An aspartate at the end of a strand, close to a pair of glutamates and a glycine-rich loop, marks this site on a NifB/NifX family molybdenum-iron cluster-binding protein from Euryarchaeota. The binder is a 120-residue nanobody, numbered sequentially rather than by an antibody scheme. All structures and binding effects here are computed, not measured.

Target sequence: MKLAVTFSDGEVFGHFGKTEEFKIYEINDGKIMSSTVKDTGGRGHGDIVNFLKEENIDVLICGGLGNGAKNLIEANGIRLYSGITGSADKVAEEFAAGRLSRCTDANCKEHDDGHDCSCGCH

Starting nanobody: QLQLVESGGGLVQAGGSLRLSCTASGRDYPMGWFRQGPGKEREFVARIKYISGKTYYADSVKGRFTISRDNAKNTLYLQMNSLKSEDTAVYYCAAADYWTEGGNANVASWGKGTRVTVSS

The two are predicted to dock like this:
């Protein structure tokens, strides 16, 4: 499977719509097999989702995002973990081991400036 | 359809300056410049991130060339100073879906190129 994480300087990036990089992980049998950083240069939500589809991404991990972005990602068959912070590699390892909880709550909103939101994940 | 139109090439004396422009039509892409000298492969020159404005340069042009972008005009620039004969090439604007380390890109569209000739 392929996992994408919004990425900056080793960390999960907090603003989905302003992320300029993704770290992409190949995961087999609960193990990270490889990873690479791809610099998309910053793009709108639709362009980001097109990138994720072309990369055959199964799962996206990000920080904050609004309902519009969430709906677009899920409409394209991508599983979403939002409200996530910390080291990208550590978060990816937790996901691969099945220890990362999903945040599917749509009450997280981006402001015009891409302000982060945190939501309770169950 | 994405279209890229370069301009600003020409004949210039060594030590001189030129400014290249590239106007894009269509949606926003992370953009950069490549060049191809006589008998050489196309090589990376410079790129700029859309949001942060962070820039990256090939070692051979670092300190002499400056890339910039006017997002309102969807126009990419390359200011070339202290030109050398080795800078003689066709310069290509590129719009990429993404970049990876070392100036590598998944290019979505290339410009037709603009010729720069540096005479001694």
């Amino acid at each position: 499977m392929k996992l994408a994480v919004t990425f900056s300087d080793g960390e999960v990036f907090g603003h989905f719509g302003k992320t300029e990089e993704f770290k992409i992980y190949e995961i087999n049998d609960g193990k990270i097999m490889s990873s690479t950083v791809k610099d998309t240069g910053g793009r709108g939500h639709g362009d980001i989702v097109n990138f994720l589809k072309e990369e055959n991404i199964d799962v996206l991990i990000c920080g904050g995002l609004g309902n519009g972005a969430k709906n677009l990602i899920e409409a394209n068959g991508i599983r979403l973990y939002s409200g996530i912070t910390g080291s990208a590699d550590k978060v990816a390892e937790e996901f691969a081991a099945g220890r990362l909880s999903r945040c599917t709550d749509a009450n997280c909103k981006e402001h015009d400036d891409g302000h982060d939101c945190s939501c309770g994940c169950h | 359809q994405l279209q890229l139109v370069e301009s600003g090439g020409g004949l210039v004396q060594a030590g001189g300056s030129l400014r290249l422009s590239c106007t894009a039509s269509g949606r926003d892409y992370p953009m950069g410049w490549f060049r191809q000298g006589p008998g050489k492969e196309r090589e990376f020159v410079a790129r700029i991130k859309y949001i942060s404005g962070k820039t990256y340069y090939a070692d051979s042009v670092k300190g002499r060339f400056t890339i910039s972008r006017d997002n309102a005009k969807n126009t990419l620039y390359l200011q070339m100073n202290s030109l050398k004969s080795e800078d003689t090439a066709v310069y290509y604007c590129a719009a990429a879906d993404y970049w990876t380390e070392g100036g590598n890109a998944n290019v979505a569209s290339w410009g037709k190129g603009t010729r720069v000739t540096v005479s001694s």

That aspartate, target D39, forms a salt bridge with binder R47 and a backbone hydrogen bond with binder W99. The starting nanobody is our baseline until a variant improves on it, and mutations always refer to the binder.

## Variant 1: K49L, Y50R, I51R

Binder K49 forms a salt bridge with target E21 and lies against E20 and D39. Binder Y50 grazes target E20, G41 and G42, while binder I51 rests on E20 and G42. For this variant, predicted affinity falls far below the baseline. No reliable pose emerges, and the three effects cannot be separated.

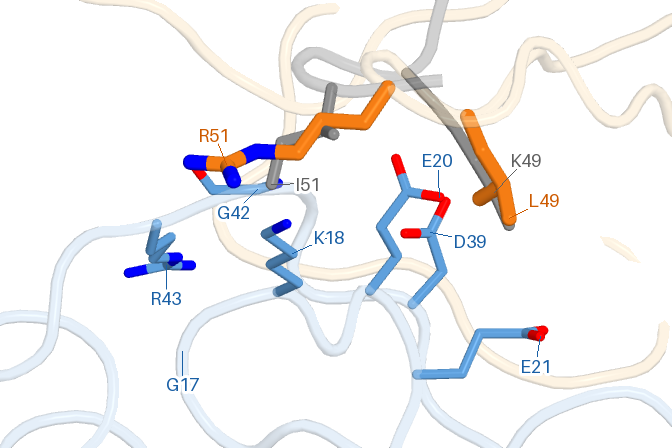
I51R and K49L near target E20, E21 and D39, with old side chains gray, new ones orange and target residues blue. In every panel, a dashed line is a polar contact in that particular model; the text counts only contacts that most of the models share.

## Variant 2: R27S, R47T, Y98R

Binder R27 and R47 pair with target D47 and D39 respectively, and binder Y98 contacts target K38, T40 and F51. The outcome is a large predicted loss of binding, with no dependable pose. Removing salt bridges could be responsible, as could placing arginine beside a target lysine.

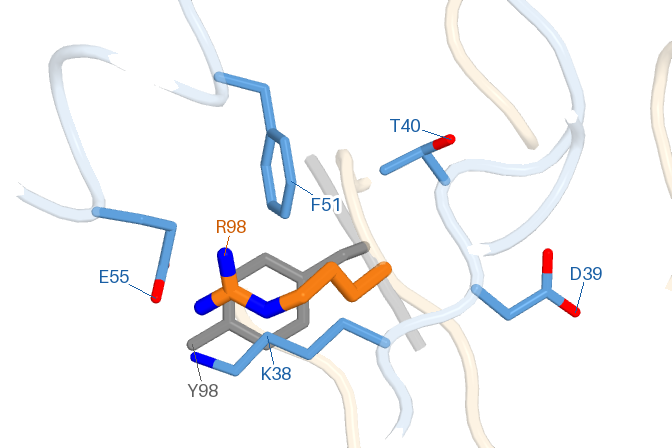
Y98R, overlaid on the baseline pose, near target K38, T40 and F51.

## Variant 3: Y98A

Binder Y98 hydrogen-bonds to target K38 and nestles against K38, T40 and F51. Put simply, Y98A is predicted to make the nanobody stick far less tightly. Its placement becomes uncertain, probably because alanine supplies neither the ring's packing surface nor its hydroxyl.

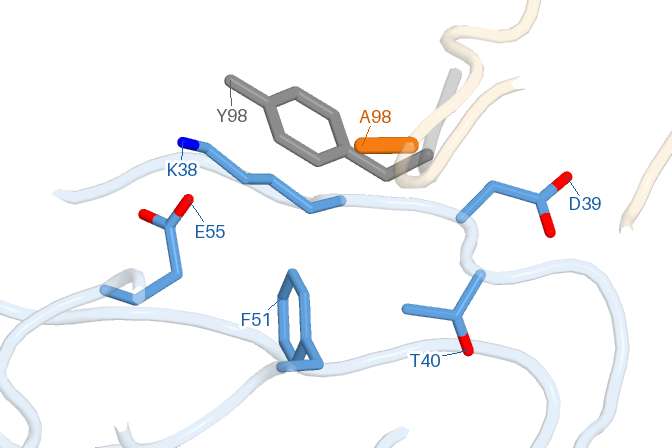
Y98A, overlaid on the baseline pose, near target K38, T40 and F51.

## Variant 4: K49N

Binder K49 reaches among target E20, E21 and D39. As a result of K49N, modelled affinity is lost, and the pose is unresolved. Asparagine is polar but shorter and neutral, so it likely cannot make up for the salt bridge to E21.

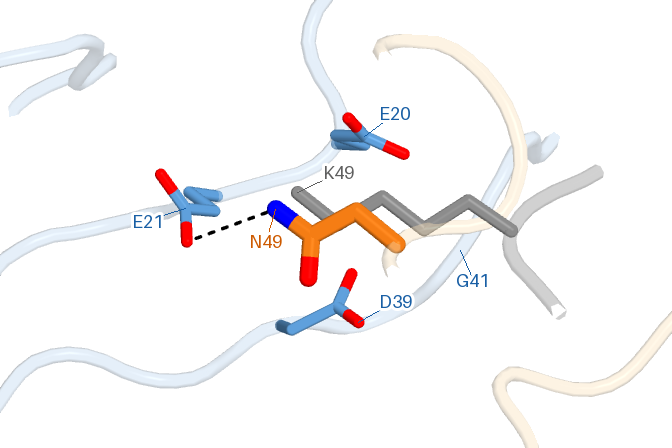
K49N beside target E20, E21 and D39.

## Variant 5: K49G

This mutation removes the whole side chain that pairs with target E21. For the K49G variant, computed affinity drops sharply relative to the baseline. No clear pose remains; presumably both charge pairing and packing are missed, and glycine may also loosen the backbone.

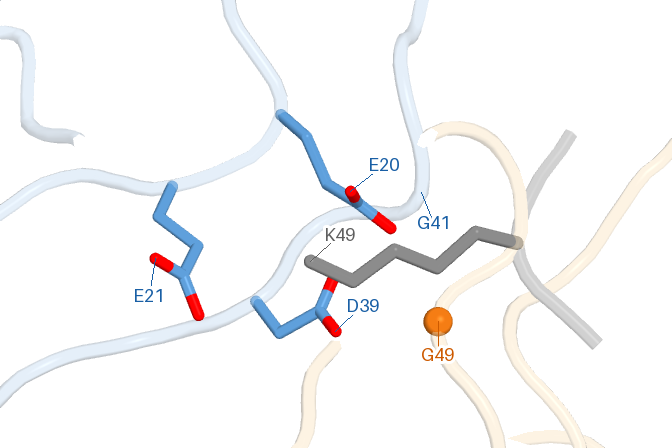
K49G beside target E20, E21 and D39.

## Variant 6: K49L

Leucine alone now replaces the lysine lying against target E20 and D39 and paired with E21. The predicted outcome is a large loss of binding. There is no trustworthy pose to inspect, but hydrocarbon bulk seems a poor substitute for positive charge among carboxylates.

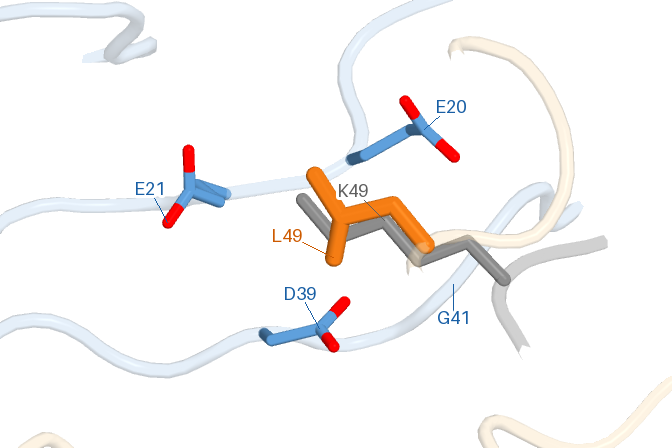
K49L beside target E20, E21 and D39.

## Variant 7: Y50R, T100D, A105G

Binder Y50 skims target E20, G41 and G42, binder T100 skims target V37 and K38, and binder A105 makes no steady contact. In short, the nanobody is expected to stick less tightly. Its R50 gains hydrogen bonds to target E20 and the G41 and G42 backbone, but its D100 only brushes V37, and its Y98 loses the hydrogen bond to K38. That loss may outweigh the gains, though no single mutation can be blamed.

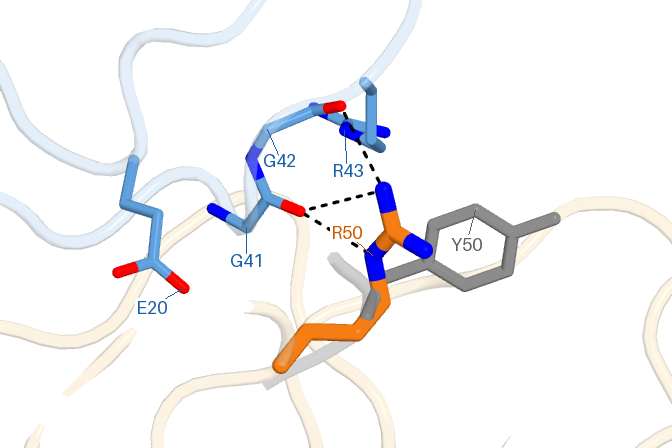
Y50R near target E20, G41 and G42.

## Variant 8: K49H

Still on the starting baseline, histidine replaces the lysine bridging to target E21. As a result, predicted affinity is lost, and no convincing pose is found. Histidine is shorter and mostly uncharged at neutral pH, which probably makes it a weaker partner for these acids.

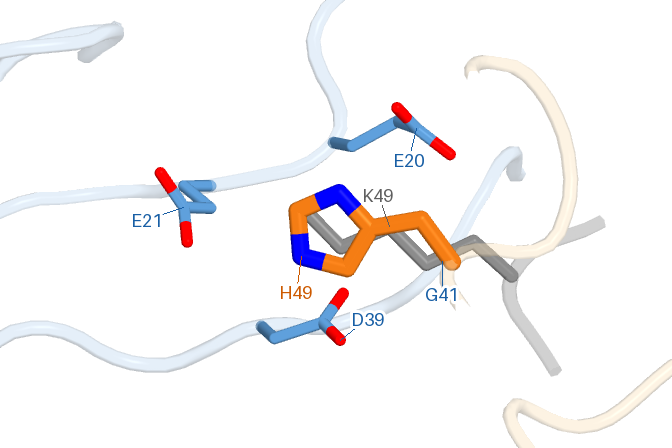
K49H beside target E20, E21 and D39.

## Variant 9: Y29R, P30G, W99Y

Binder Y29 grazes target R43, binder P30 rests on target T40 and G41, and binder W99 pairs with the D39 backbone. For this variant, predicted affinity rises, and all three mutations enter the baseline.

Binder R29 gains a salt bridge to target D47, despite the like charge of nearby R43. Binder G30 only brushes T40, and Y99 keeps the backbone bond. Elsewhere, binder K49 adds a salt bridge to target E20 and contact with G41, whose backbone now pairs with binder I51. Better charge pairing and a resettled loop are plausible explanations, but the credit belongs to the set.

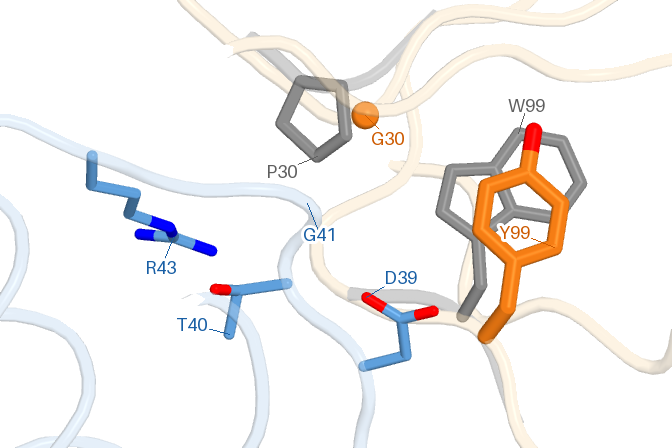
W99Y and P30G near target D39, T40 and G41.

## Variant 10: G30A, I51R, Y99N

Binder G30 lightly touches target T40, binder I51 lies against target K18, E20 and G42, and binder Y99 pairs with the D39 backbone. The computed outcome is a large loss of binding, leaving the pose undetermined. Arginine near target K18 might be repelled, although added bulk at position 30 or the missing ring at 99 could also matter.

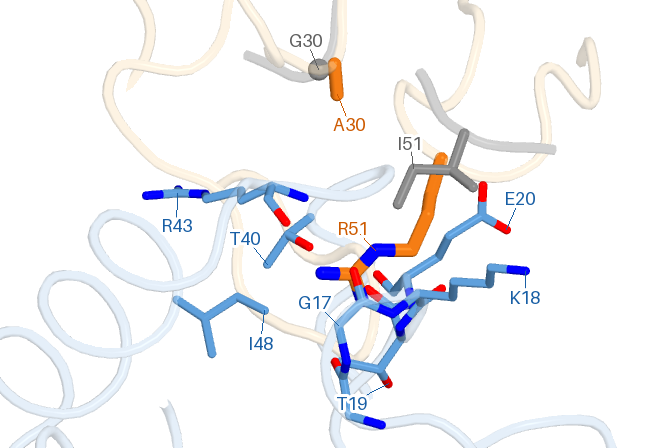
I51R and G30A, overlaid on the baseline pose, near target K18, E20 and T40.

## Variant 11: K49Y

In this baseline, binder K49 forms salt bridges with target E20, E21 and D39. Put simply, K49Y makes the modelled nanobody stick far less tightly. Tyrosine still fits against these acids and hydrogen-bonds to E21 and D39, while binder I51 loses its backbone bond to target G41. Neutral hydrogen bonds apparently cannot replace the charge.

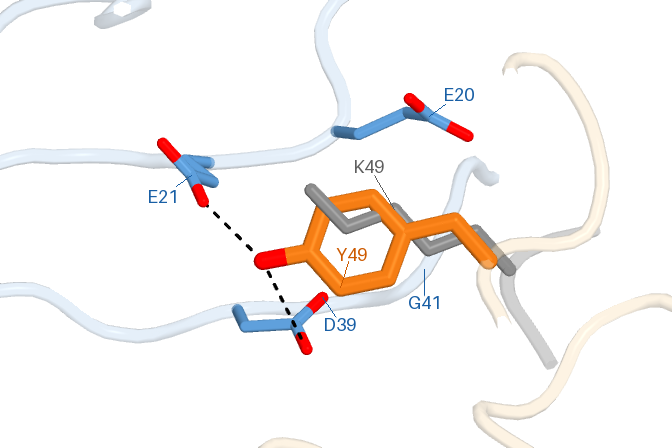
K49Y beside target E20, E21 and D39.

## Variant 12: K49L, Y98F, Y99K

Binder K49 engages the acidic cluster, while binder Y98 and Y99 hydrogen-bond to target K38 and D39 respectively. With these mutations, much predicted affinity is lost, and the complex is poorly defined. K49L, already costly alone, is a likely contributor, so we learn little about the other two.

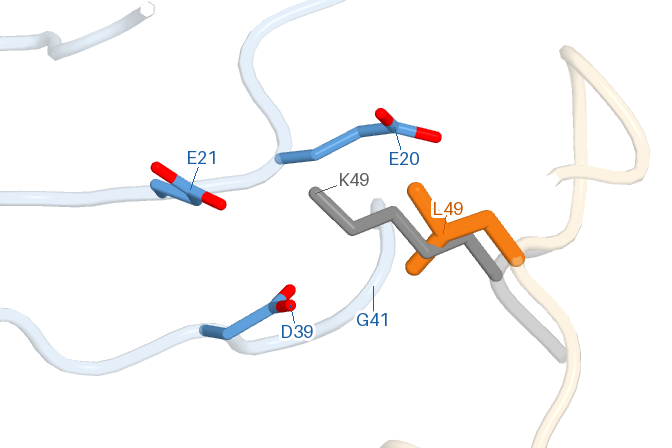
K49L, overlaid on the baseline pose, near target E20, E21 and D39.

## Variant 13: R29Y, K49L, Y99W

Binder R29, paired with target D47, and binder Y99, bonded to target D39, revert to their starting identities, while leucine replaces the lysine in the acidic cluster. For this variant, expected affinity falls steeply. No credible pose results, plausibly because salt bridges vanish from separate parts of the site together.

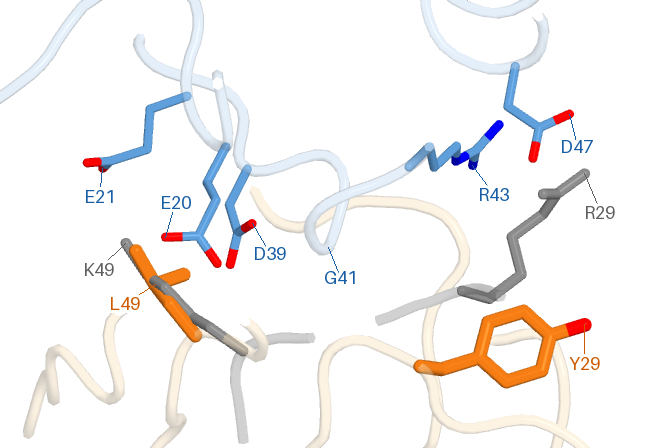
K49L and R29Y near target E21, D39, R43 and D47.

## Variant 14: Y50R

Binder Y50 now makes a backbone-to-backbone hydrogen bond with target G41. The outcome of Y50R is a predicted gain in binding, and it joins the baseline.

Arginine keeps that bond, yet binder K49 loses its salt bridge to target E20, binder I51 its bond to G41, and binder Y98 its packing against T40. The contacts do not explain the gain, though extra positive charge near an acidic surface may help. The same mutation appears in variant 7, whose loss may therefore reflect its companions or the earlier baseline.

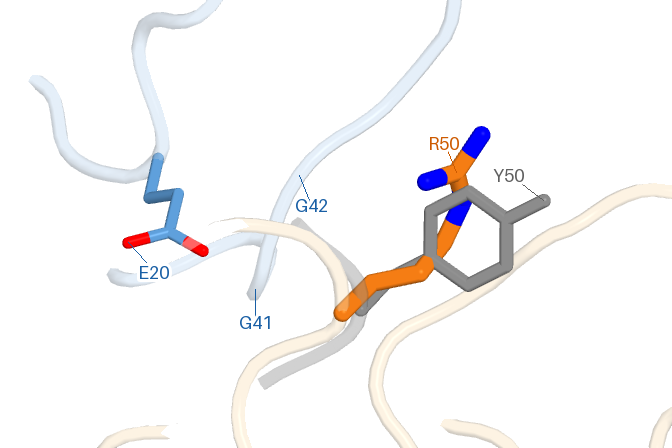
Y50R near target E20, G41 and G42.

## Variant 15: I51L, S52R, T100I

Binder I51 and S52 both hydrogen-bond to target E20, with I51 also resting on K18, E20 and G42; binder T100 skims target T36 to K38. In short, the nanobody is predicted to hold on far less tightly.

Binder L51 keeps the packing but switches its backbone bond from target E20 to G41. Binder R52 reaches target F13 and keeps a backbone bond to E20, but lacks serine's additional hydrogen bond, and binder I100 stays peripheral. Disturbed bonding around E20 may be the cost, although binder K49 regains its salt bridge there, so the size of the loss is hard to explain.

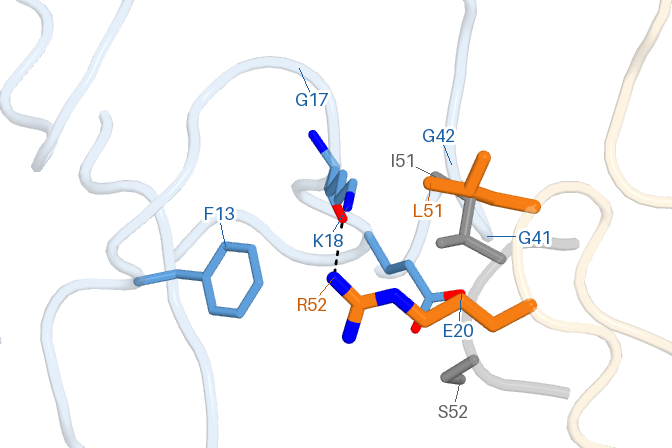
I51L and S52R near target F13, K18 and E20.

## Variant 16: Y99W

Binder Y99 meets target D39 backbone to backbone. As a result of Y99W, computed affinity is lost. Tryptophan preserves that bond, but binder R27 loses its salt bridge to target D47 and binder Y98 its hydrogen bond to target K38. The larger ring may shift how the nanobody sits.

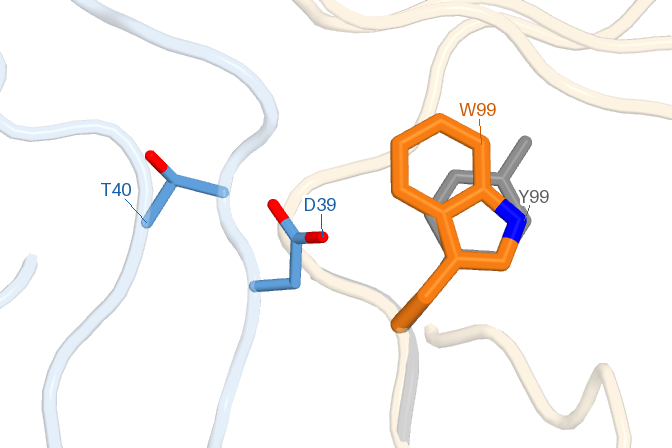
Y99W near target D39 and T40.

## Variant 17: G30P, K49L, R50Y

Binder G30 and R50 pair with the backbones of target T40 and G41, and binder K49 bridges to target E21 and D39. The predicted outcome is a large loss of binding.

Binder P30 and L49 make only packing contacts, and binder Y50 bonds to target E20 instead. Binder R27 and R29 both let go of target D47. New links from binder K54 to target D9 and binder Y56 to target E21 evidently do not compensate. The missing lysine charge and proline's lack of a backbone NH may both contribute.

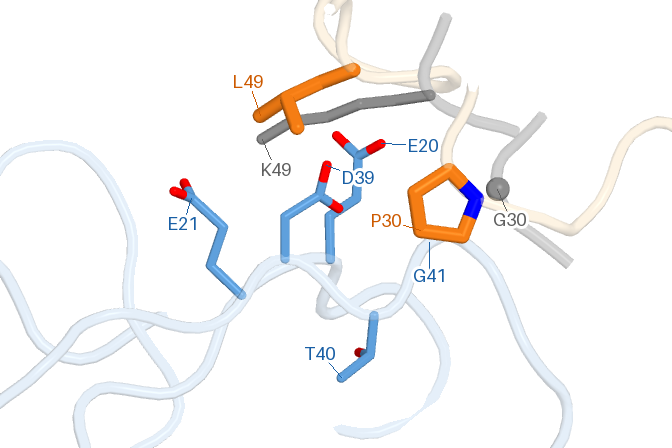
K49L and G30P near target E21, D39 and T40.

## What this target wants

The best design is variant 14, which carries Y29R, P30G, Y50R and W99Y. It has a confidently modelled interface and is predicted to bind far better than the start.

Final nanobody: QLQLVESGGGLVQAGGSLRLSCTASGRDRGMGWFRQGPGKEREFVARIKRISGKTYYADSVKGRFTISRDNAKNTLYLQMNSLKSEDTAVYYCAAADYYTEGGNANVASWGKGTRVTVSS

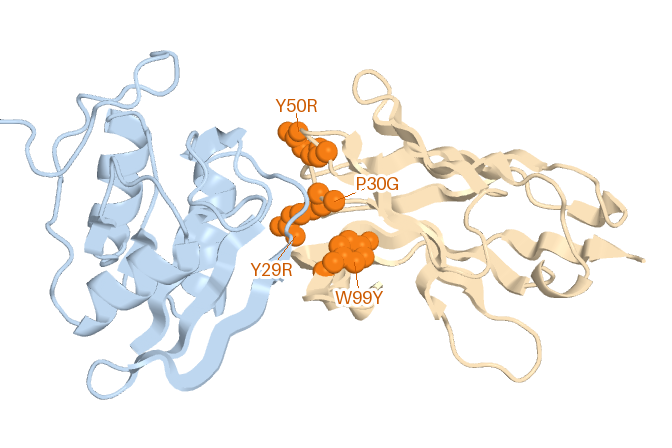
The final complex, with the target pale blue, the binder pale orange and side chains that differ from the start as orange spheres.

Above all, the predictions favor lysine at binder position 49, facing target E21 and D39; every replacement tried, whether small, polar, aliphatic or aromatic, does worse. They also favor tyrosine at 98 against target K38 and F51, tyrosine over tryptophan at 99, and, in this setting, arginine at 50.

Other features of the best model are not tested singly. Binder R27 and R29 pair with target D47, binder R47 with target D39, and binder D97 with target R43. Binder I51 and S52 hold target E20, while binder G30 joins Y99 and R50 in pairing with the target backbone from D39 to G41.

The predictions thus favor positive side chains at the target's acids and a backbone free to hydrogen-bond along that stretch. They argue against neutralizing position 49, stripping the ring from 98 or, more tentatively, crowding positions 30, 51 and 52.